A Minibinder on an OST-HTH/LOTUS Domain-Containing Protein

The target is an OST-HTH/LOTUS domain-containing protein from the bacterium Dysgonomonas macrotermitis, and the sequence used here may be one domain of it. The binder is a minibinder of 86 residues. Both the structures and the binding outcomes described below are computed from models of the two chains together, not measured.

Target sequence: MDLLNSKNIDVFCIVSSDSDYTPLAQRIREEGVTVIGYGESKTPVAFVNSCKKFIFSDQEPEKNPKSEKGDTPAVLLQKEAELFDKAYESAADGKEEVTLSQIGMAMKKIKPKFKTGRYGCKTLGAIYEKLDKYEVIQTGQKGIYSVVRKKQSQ

Starting binder sequence: SNNEMNFLVLLDFKDKKGRKKVAYFYVTLNKKTFKMGIYPYDWKKGEPSEEFYKNLKKEIDFSELIDYVMDIVMIVYDELEKEKNQ

Backbone model:
Amino acid sequence: MDLLNSKNIDVFCIVSSDSDYTPLAQRIREEGVTVIGYGESKTPVAFVNSCKKFIFSDQEPEKNPKSEKGDTPAVLLQKEAELFDKAYESAADGKEEVTLSQIGMAMKKIKPKFKTGRYGCKTLGAIYEKLDKYEVIQTGQKGIYSVVRKKQSQ
Amino acid sequence: SNNEMNFLVLLDFKDKKGRKKVAYFYVTLNKKTFKMGIYPYDWKKGEPSEEFYKNLKKEIDFSELIDYVMDIVMIVYDELEKEKNQ
């Protein structure tokens, strides 16, 4: 509660599916602060209703026909390339170049539990370097950050 | 107009040993800057400390947790902006 009182907070976001936070949500709303919940669809209804708005993190499986048990990370990346197309297009919003940070934010909206390790990579940039459709270009004064764009094809 | 929006995010998660933990994240969204800080706050003790923060960083993948919080904040922000336009 000291954090709430010591800062100018517009939104208090509770990331959990546990109904134990229901009294906390109610208390914070009584203080005049907007309370937003984020969690799975299994979240008990009492907690969901205690928040001004509740955002469900779970989604329908997207590409089960393209994913087979036992695929190598490289094969899995090619089979699931549409995921990275969606993240790129969402982040780009019509622009040609998009930072990896912007793509990462878009990816978390599409698949909140996304992890690069599924594809044998430590970073999102390494994934896009492996996708033939894209190129990763270092930019900025010292090459501090990278952008992704589509390759031109003949 | 002022385009700053301040979030306080409570997140429960599991550490590397599978133990349930709770963390608070203070995030400020601004058209010119994006800022995020972690408040090492244990609400049961009532006060943050540097030692709690250091121990938290040893127990979790800190970059993954920050990425997750950042994504959630952006989703919440987008939903709130949609409501203003209705």
């Amino acid at each position: 509660m000291d954090l709430l009182n010591s800062k100018n907070i517009d939104v208090f976001c509770i990331v959990s599916s546990d109904s134990d936070y229901t009294p906390l949500a109610q208390r914070i709303r009584e203080e005049g602060v907007t309370v937003i919940g984020y969690g799975e669809s299994k979240t008990p209804v009492a907690f969901v209703n205690s928040c001004k708005k509740f955002i469900f993190s779970d989604q329908e499986p997207e590409k089960n026909p393209k994913s087979e048990k036992g695929d190598t990370p490289a094969v899995l990346l090619q089979k699931e390339a549409e995921l990275f197309d969606k993240a790129y297009e969402s982040a780009a919003d019509g622009k040609e170049e998009v930072t990896l940070s912007q793509i990462g934010m878009a990816m978390k909206k599409i698949k909140p539990k996304f992890k690069t390790g599924r594809y044998g990579c430590k970073t999102l940039g390494a994934i896009y370097e492996k996708l033939d459709k894209y190129e990763v270009i270092q930019t900025g004064q010292k090459g501090i950050y990278s952008v992704v764009r589509k390759k031109q094809s003949q | 107009s002022n385009n700053e929006m301040n979030f306080l995010v409570l997140l429960d998660f599991k550490d590397k040993k599978g133990r349930k933990k709770v963390a608070y994240f203070y995030v400020t969204l601004n058209k010119k800057t994006f800022k995020m800080g972690i408040y090492p706050y244990d609400w049961k003790k009532g006060e943050p400390s540097e030692e709690f923060y250091k121990n938290l960083k040893k127990e979790i993948d800190f970059s993954e947790l920050i990425d997750y919080v950042m994504d959630i904040v952006m989703i919440v922000y987008d939903e709130l902006e949609k409501e203003k336009n209705q």

In the starting model, the binder's first strand lies along a target strand. Leu8, Leu10 and Asp12 of the binder share backbone hydrogen bonds with target residues Val11, Cys13 and Val15, while Leu8 and Leu10 also press against Phe12. Asp12 reaches Ser16 and Tyr21 but sits near the like-charged Asp18, which Lys20 of the binder engages in a salt bridge. Tyr24, Tyr39 and Tyr41 touch target Leu3. On the binder's second helix, Ile72, Ile75 and Val76 meet an oily patch that includes Val15, Ile36 and Ile55, and Glu79 and Glu83 pair with Lys53. This design is the first reference.

The first step combines Asp12Glu/Tyr24Phe. Asp12, on the first strand, hydrogen-bonds to Ser16 and Tyr21; Tyr24, on the second, rests against Leu3 and Phe12. Predicted binding is unchanged, and the reference stays. Glu12 keeps its bonds to Ser16 and Tyr21 and adds one to Ser19, whereas Phe24 only grazes Leu3. The longer acid keeps the same chemistry, which probably explains the small effect.

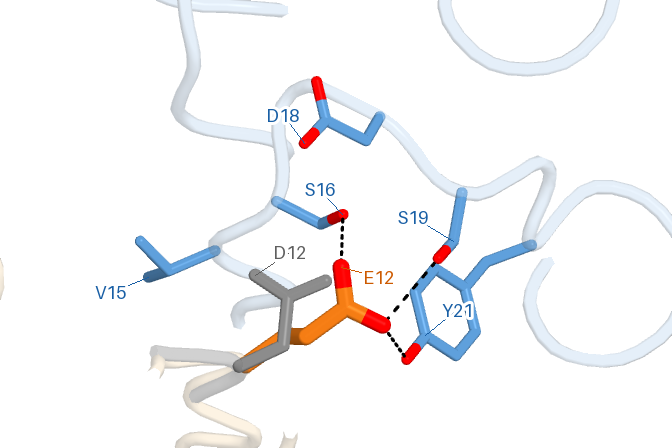
Asp12Glu, with the old side chain in gray, the new one in orange and target residues Val15, Ser16, Asp18, Ser19 and Tyr21 in blue. The close-ups each come from a single predicted structure, whose polar contacts are dashed; the discussion ignores those that don't recur across predictions.

The second step revisits both positions with Asp12Arg/Tyr24Glu, replacing an acid with a base and an aromatic ring with an acid. The model again expects no real change in affinity, so the reference stands. Arg12 forms salt bridges with Asp18 and Asp20 but gives up the bond to Ser16, Lys20 loses its own bridge to Asp18, and Glu24 finds no lasting partner. The new charge pairing may simply offset what is lost.

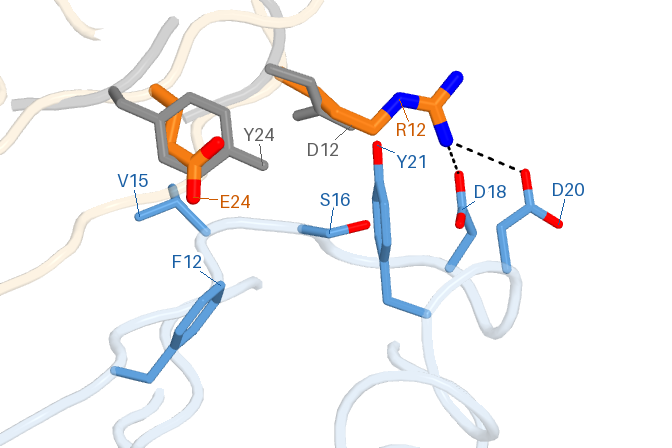
Asp12Arg and Tyr24Glu beside target residues Phe12, Val15, Ser16, Asp18, Asp20 and Tyr21.

Next comes Tyr41Leu/Asp67Trp. Tyr41, on the third strand, touches Leu3, while Asp67, on the second helix, has no lasting contact. The mutant is about as likely to bind as the reference, by the model, and is not carried forward. Trp67 spreads over Gly104, Phe114, Thr116, Thr123 and Leu124, but Leu41 loses Leu3. The large new aromatic surface brings no predicted gain, and the contacts do not say why.

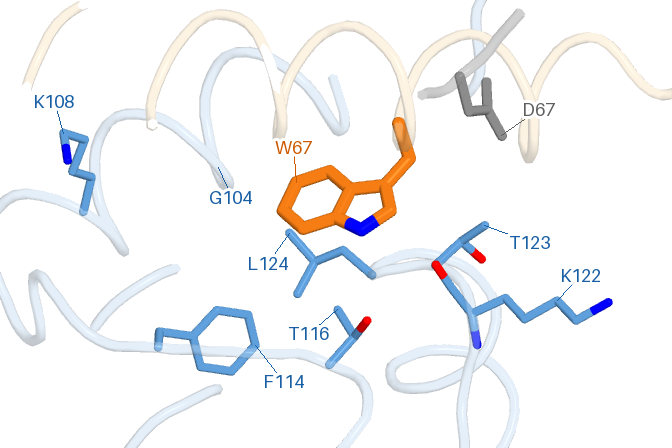
Asp67Trp among target residues Gly104, Lys108, Phe114, Thr116, Lys122, Thr123 and Leu124.

The fourth step is Met5His/Glu79Val. Met5 begins the contact along the first strand, against Asp10; Glu79, late in the second helix, touches Ile55 and forms a salt bridge with Lys53. The predicted effect is neutral, and the reference is kept. His5 has only a faint contact with Asp10, and Val79 gives up the salt bridge but still lies against Lys53 and Ile55. That retained contact may compensate for the lost charge pair, although the whole pose also shifts.

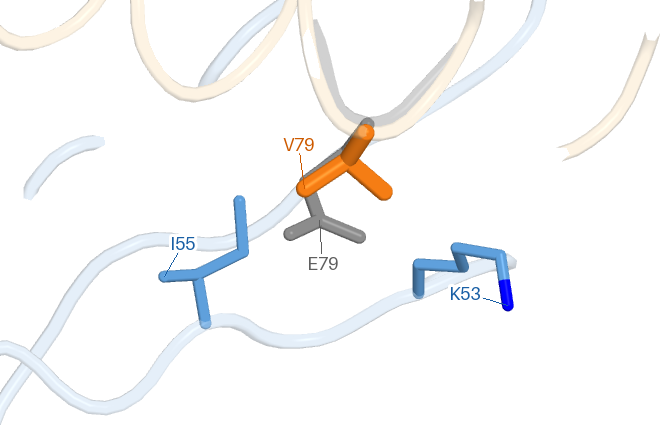
Glu79Val next to target residues Lys53 and Ile55.

The fifth step pairs Val9Trp/Asp71Met. Val9 touches Cys13 from the first strand, and Asp71 lies against Lys108 from the second helix. The pair is predicted to weaken binding greatly and is dropped. Trp9 still meets Cys13 and adds Val15, while Met71 has no lasting partner. Losing an acid beside a lysine is a plausible cost, but the bulk of Trp9 could matter as much, and the step cannot separate them.

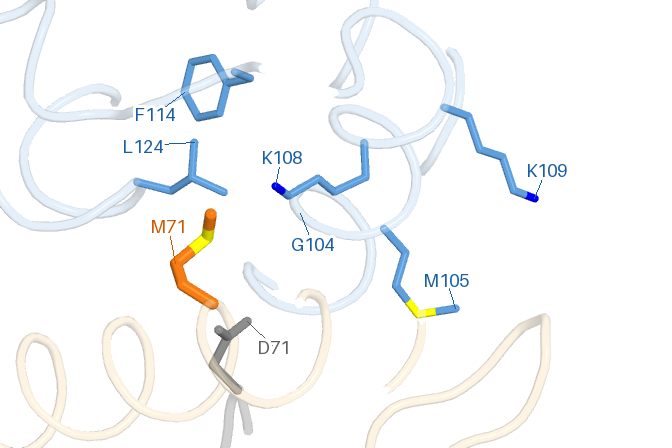
Asp71Met near target residues Gly104, Met105, Lys108, Lys109, Phe114 and Leu124.

The sixth step makes Lys35Ile/Tyr39His, both on the third strand. Lys35 has no lasting target contact, and Tyr39 touches Leu3. Together they are predicted to strengthen binding, so both are carried forward in a new reference. Neither new side chain holds a steady contact of its own here. The gains appear elsewhere, with Met5 on Val11, Trp43 on Leu3 and Ile66 on Ile144, so the direct contacts do not explain the improvement.

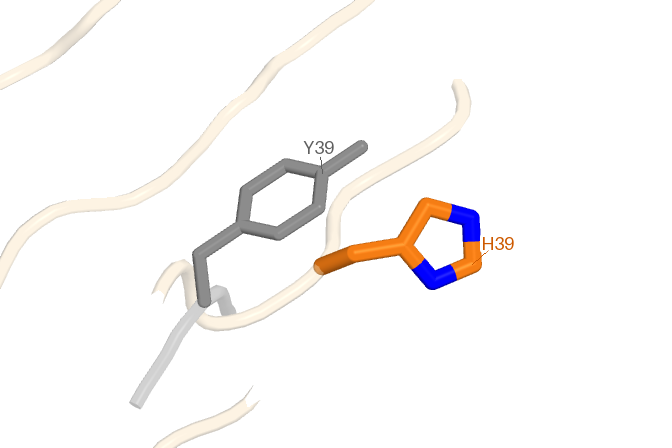
Tyr39His, with no target residue close enough to be drawn.

The seventh step is Leu10Thr/Ser63Asp. Leu10, central in the first strand, touches Phe12, Ile14 and Tyr21; Ser63, on the second helix, only brushes Gln138. Predicted binding is unchanged, and the reference remains. Thr10 keeps the backbone pairing with Cys13 and Val15 and the contact with Phe12, but loses Ile14 and Tyr21. Asp63 lightly touches Thr123 and Ser146. The preserved backbone pairing may help the strand tolerate a smaller side chain.

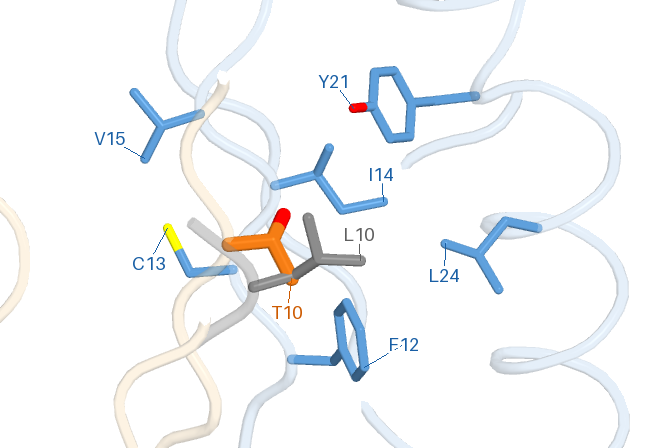
Leu10Thr alongside target residues Phe12, Cys13, Ile14, Val15, Tyr21 and Leu24.

The eighth step returns to the first strand with Asp12Glu, now joined by Ile75Glu on the second helix. Asp12 bonds to Ser16, and Ile75 rests against Tyr38 and Ile55. The combination is expected to enhance affinity, and both mutations enter the new reference. Glu12 bonds to Ser16, Ser19 and Tyr21, while Glu75 forms salt bridges with Lys108 and Lys115 and still touches Ile55. An acid facing two lysines is a likely reason, though the two mutations are not tested apart.

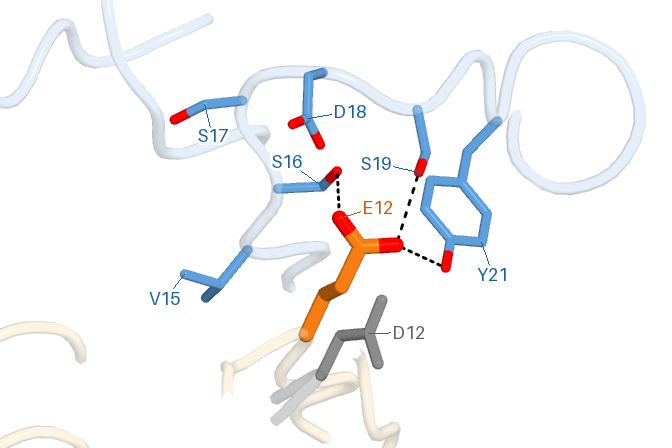
Asp12Glu with target residues Val15, Ser16, Ser17, Asp18, Ser19 and Tyr21.

The ninth step is Leu10Val/Asp67Val. In this reference Leu10 still touches Phe12, Ile14 and Tyr21, and Asp67 now lies against Thr123 and hydrogen-bonds to Ser146. The double mutant is less likely to bind, by the model, and is set aside. Val10 keeps only Phe12 among its side-chain contacts; Val67 trades its polar partners for Leu100 and Leu124. Since Thr10 made a similar retreat at no predicted cost, the lost hydrogen bond at 67 is the likelier cause, but this is not isolated.

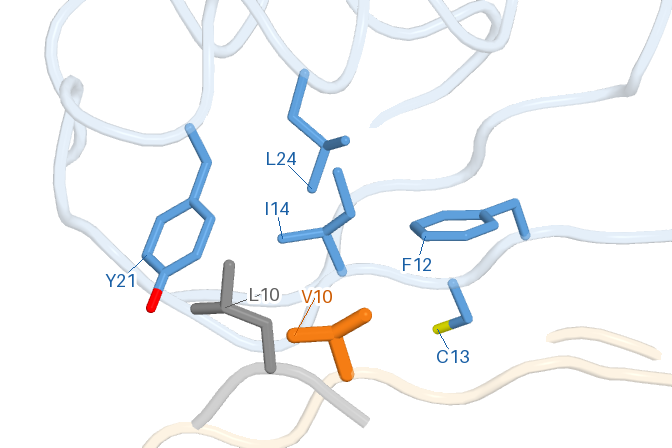
Leu10Val near target residues Phe12, Cys13, Ile14, Tyr21 and Leu24.

In the tenth step, Ile38Ser/Glu64Ser, Ile38 pairs through its backbone with Ile144 from the third strand, and Glu64 just reaches Thr123 from the second helix. The predicted effect is negative, and the reference holds. Ser38 keeps the backbone pairing, while Ser64 has no lasting contact. Asn6, Met36 and His39 each lose a contact elsewhere. Those losses may contribute, but nothing at the mutated positions clearly accounts for the result.

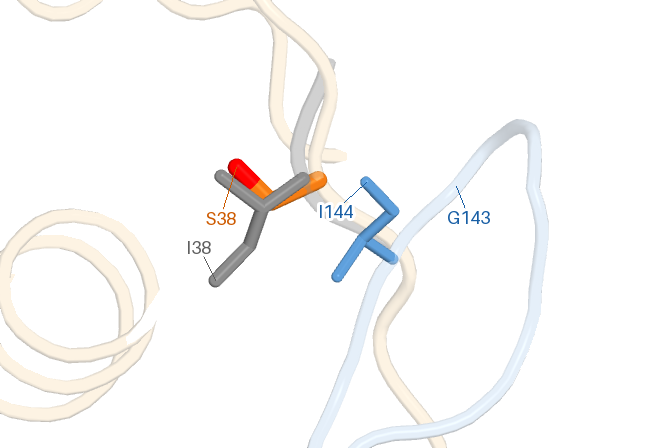
Ile38Ser beside target residues Gly143 and Ile144.

The eleventh step, Ser63Val/Glu83Asn, changes two positions on the second helix with faint contacts: Ser63 with Gln138, and Glu83 with Lys52 and Lys53. The model sees no meaningful difference, and the reference is retained. Val63 makes a firmer contact with Gln138, whereas Asn83 loses its lysines. Both changes are small and lie where little was held to begin with, which probably explains the result.

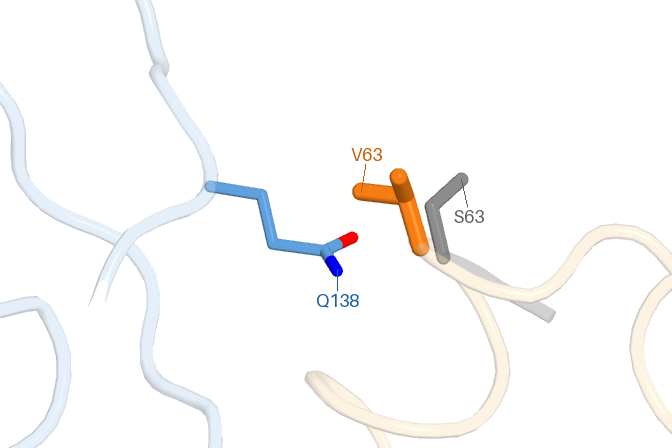
Ser63Val and target residue Gln138.

The twelfth step is Glu4Arg/Glu12Tyr, both on the first strand. Glu4 has a slight contact with Asp10; Glu12 bonds to Ser16, Ser19 and Tyr21. Predicted binding is greatly reduced, and neither mutation is kept. Arg4 touches Asp10 no more firmly than before. Tyr12 keeps the backbone pairing and bonds to Tyr21, but loses the hydrogen bonds to both serines. Replacing a charged group with an aromatic one in this polar corner probably hurts, though Arg4 may share in the effect.

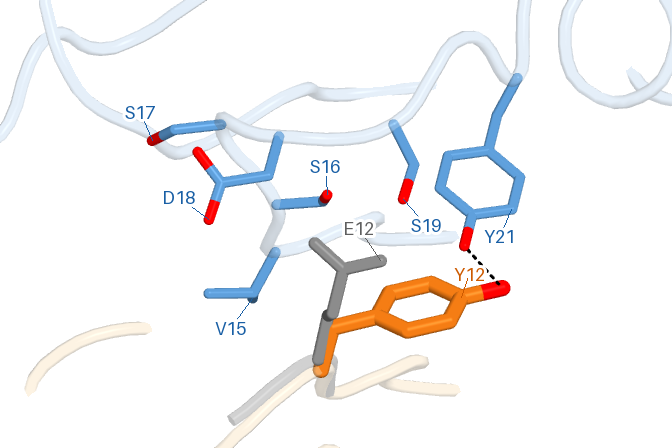
Glu12Tyr facing target residues Val15, Ser16, Ser17, Asp18, Ser19 and Tyr21.

The thirteenth step is Tyr41Met/Met74Tyr. Tyr41 now touches Leu3 and Lys7 from the third strand, and Met74 rests on Ser101 and Met105 from the second helix. The pair is expected to reduce affinity, leaving the reference in place. Met41 holds Leu3 and Lys7 only weakly. Tyr74 gains hydrogen bonds to the backbone of Ser101 and Gly104 and lies against Lys108. The weakened contact at 41 may outweigh these gains, but the step does not settle it.

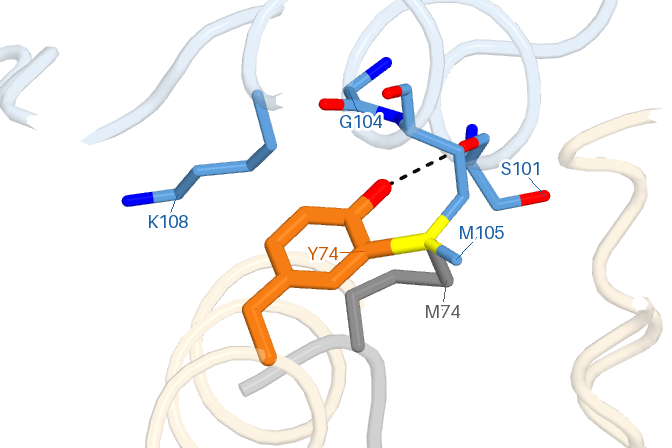
Met74Tyr with target residues Ser101, Gly104, Met105 and Lys108.

The fourteenth step is Ile38Leu/Asp67Glu. Ile38 supplies backbone pairing to Ile144, and Asp67 touches Thr123 and bonds to Ser146. The change is predicted to weaken binding, and the reference is unchanged. Glu67 keeps both partners and adds a hydrogen bond to Thr123, but Leu38 loses its pairing with Ile144. Phe34 and Met36 also lose backbone bonds to Ser101. Disturbed pairing along the third strand is the plausible cause.

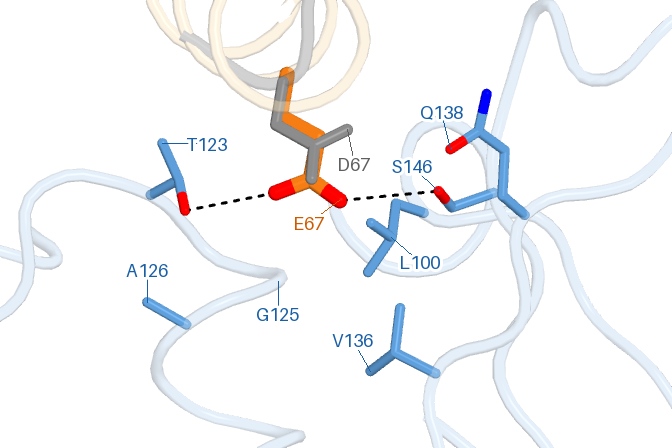
Asp67Glu among target residues Leu100, Thr123, Gly125, Ala126, Val136, Gln138 and Ser146.

The fifteenth step is Leu10Phe/Glu83Asn, placing a larger aromatic ring at the center of the first strand and repeating an earlier change at the end of the second helix. By the model, this version is less likely to bind and is not adopted. Phe10 keeps every contact of Leu10 and adds Leu24, and Asn83 bonds to Lys53. However, the pose shifts, and Thr33 and Phe34 lose backbone bonds to Gln102 and Ser101. Because Glu83Asn was neutral in its earlier pairing, the bulk of Phe10 is the likelier suspect.

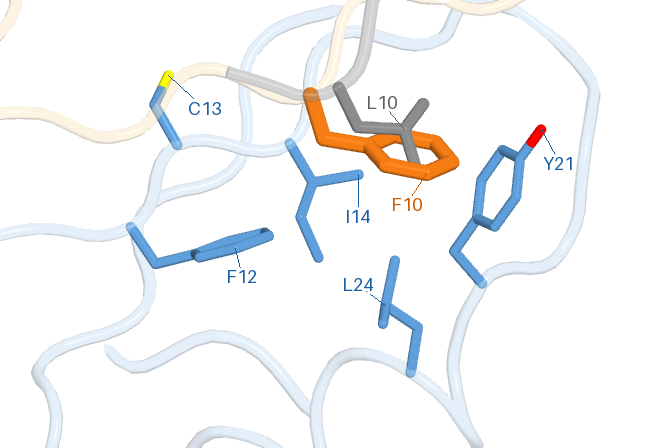
Leu10Phe near target residues Phe12, Cys13, Ile14, Tyr21 and Leu24.

The sixteenth step is Gly46Leu/Ser63Ala. Gly46, on the fourth strand, has no lasting target contact, and Ser63 has its usual slight touch on Gln138. Predicted affinity stays level, and the reference is not replaced. Leu46 reaches Met1 and Leu3, Ala63 behaves like serine, and Tyr53 loses Ile144. The added oily contact may be balanced by the one lost.

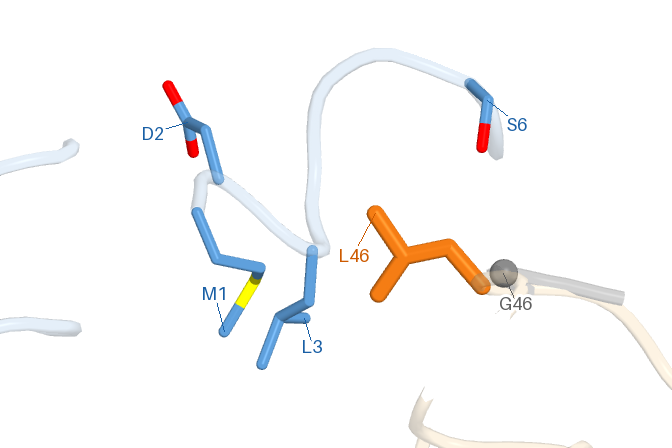
Gly46Leu close to target residues Met1, Asp2, Leu3 and Ser6.

The best design is therefore the reference from the eighth step, carrying Asp12Glu, Lys35Ile, Tyr39His and Ile75Glu. It is predicted to bind far better than the starting design.

Final binder sequence: SNNEMNFLVLLEFKDKKGRKKVAYFYVTLNKKTFIMGIHPYDWKKGEPSEEFYKNLKKEIDFSELIDYVMDIVMEVYDELEKEKNQ

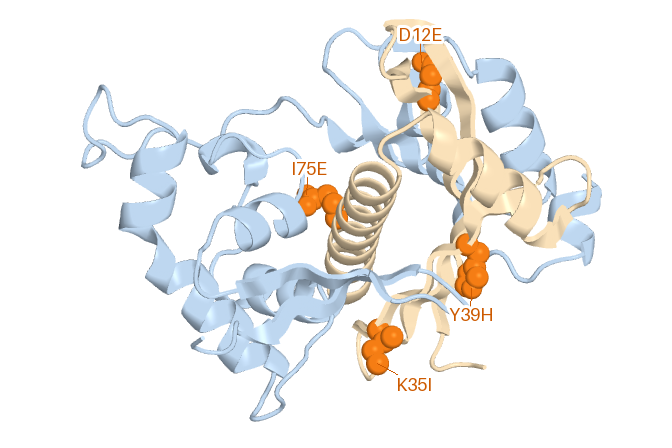
The whole final complex, with the target in pale blue, the binder in pale orange and the side chains that differ from the start as orange spheres.

For this target, the predictions favor a binder whose first strand pairs by backbone with Val11, Cys13 and Val15. Position 10 within it seems to suit a side chain no larger than leucine: threonine is tolerated, while valine and phenylalanine appear only in weakened pairs. Position 12 favors a charged group near Ser16, Ser19 and Asp18. Glutamate is in the best design, aspartate and arginine are tolerated, and tyrosine is best avoided.

The second helix faces lysines, so acids suit it. Glu75 meets Lys108 and Lys115, and Asp71 is worth keeping. Glu79 pairs with Lys53, although valine there costs nothing in the one pair tested. Asp67 is best left alone once it bonds to Ser146. Position 63 accepts small changes freely but offers little gain.

On the third strand, Ile35 and His39 arrive together with a predicted gain that their contacts do not explain. Ile38 is best kept, since both replacements occur in weakened pairs. Tyr41 is less clear, with leucine neutral and methionine unfavorable in different pairings. Across the steps, new contact area alone is a poor guide, as Trp9, Trp67 and Phe10 all show; what the predictions favor is matched charge with the strand pairing left undisturbed.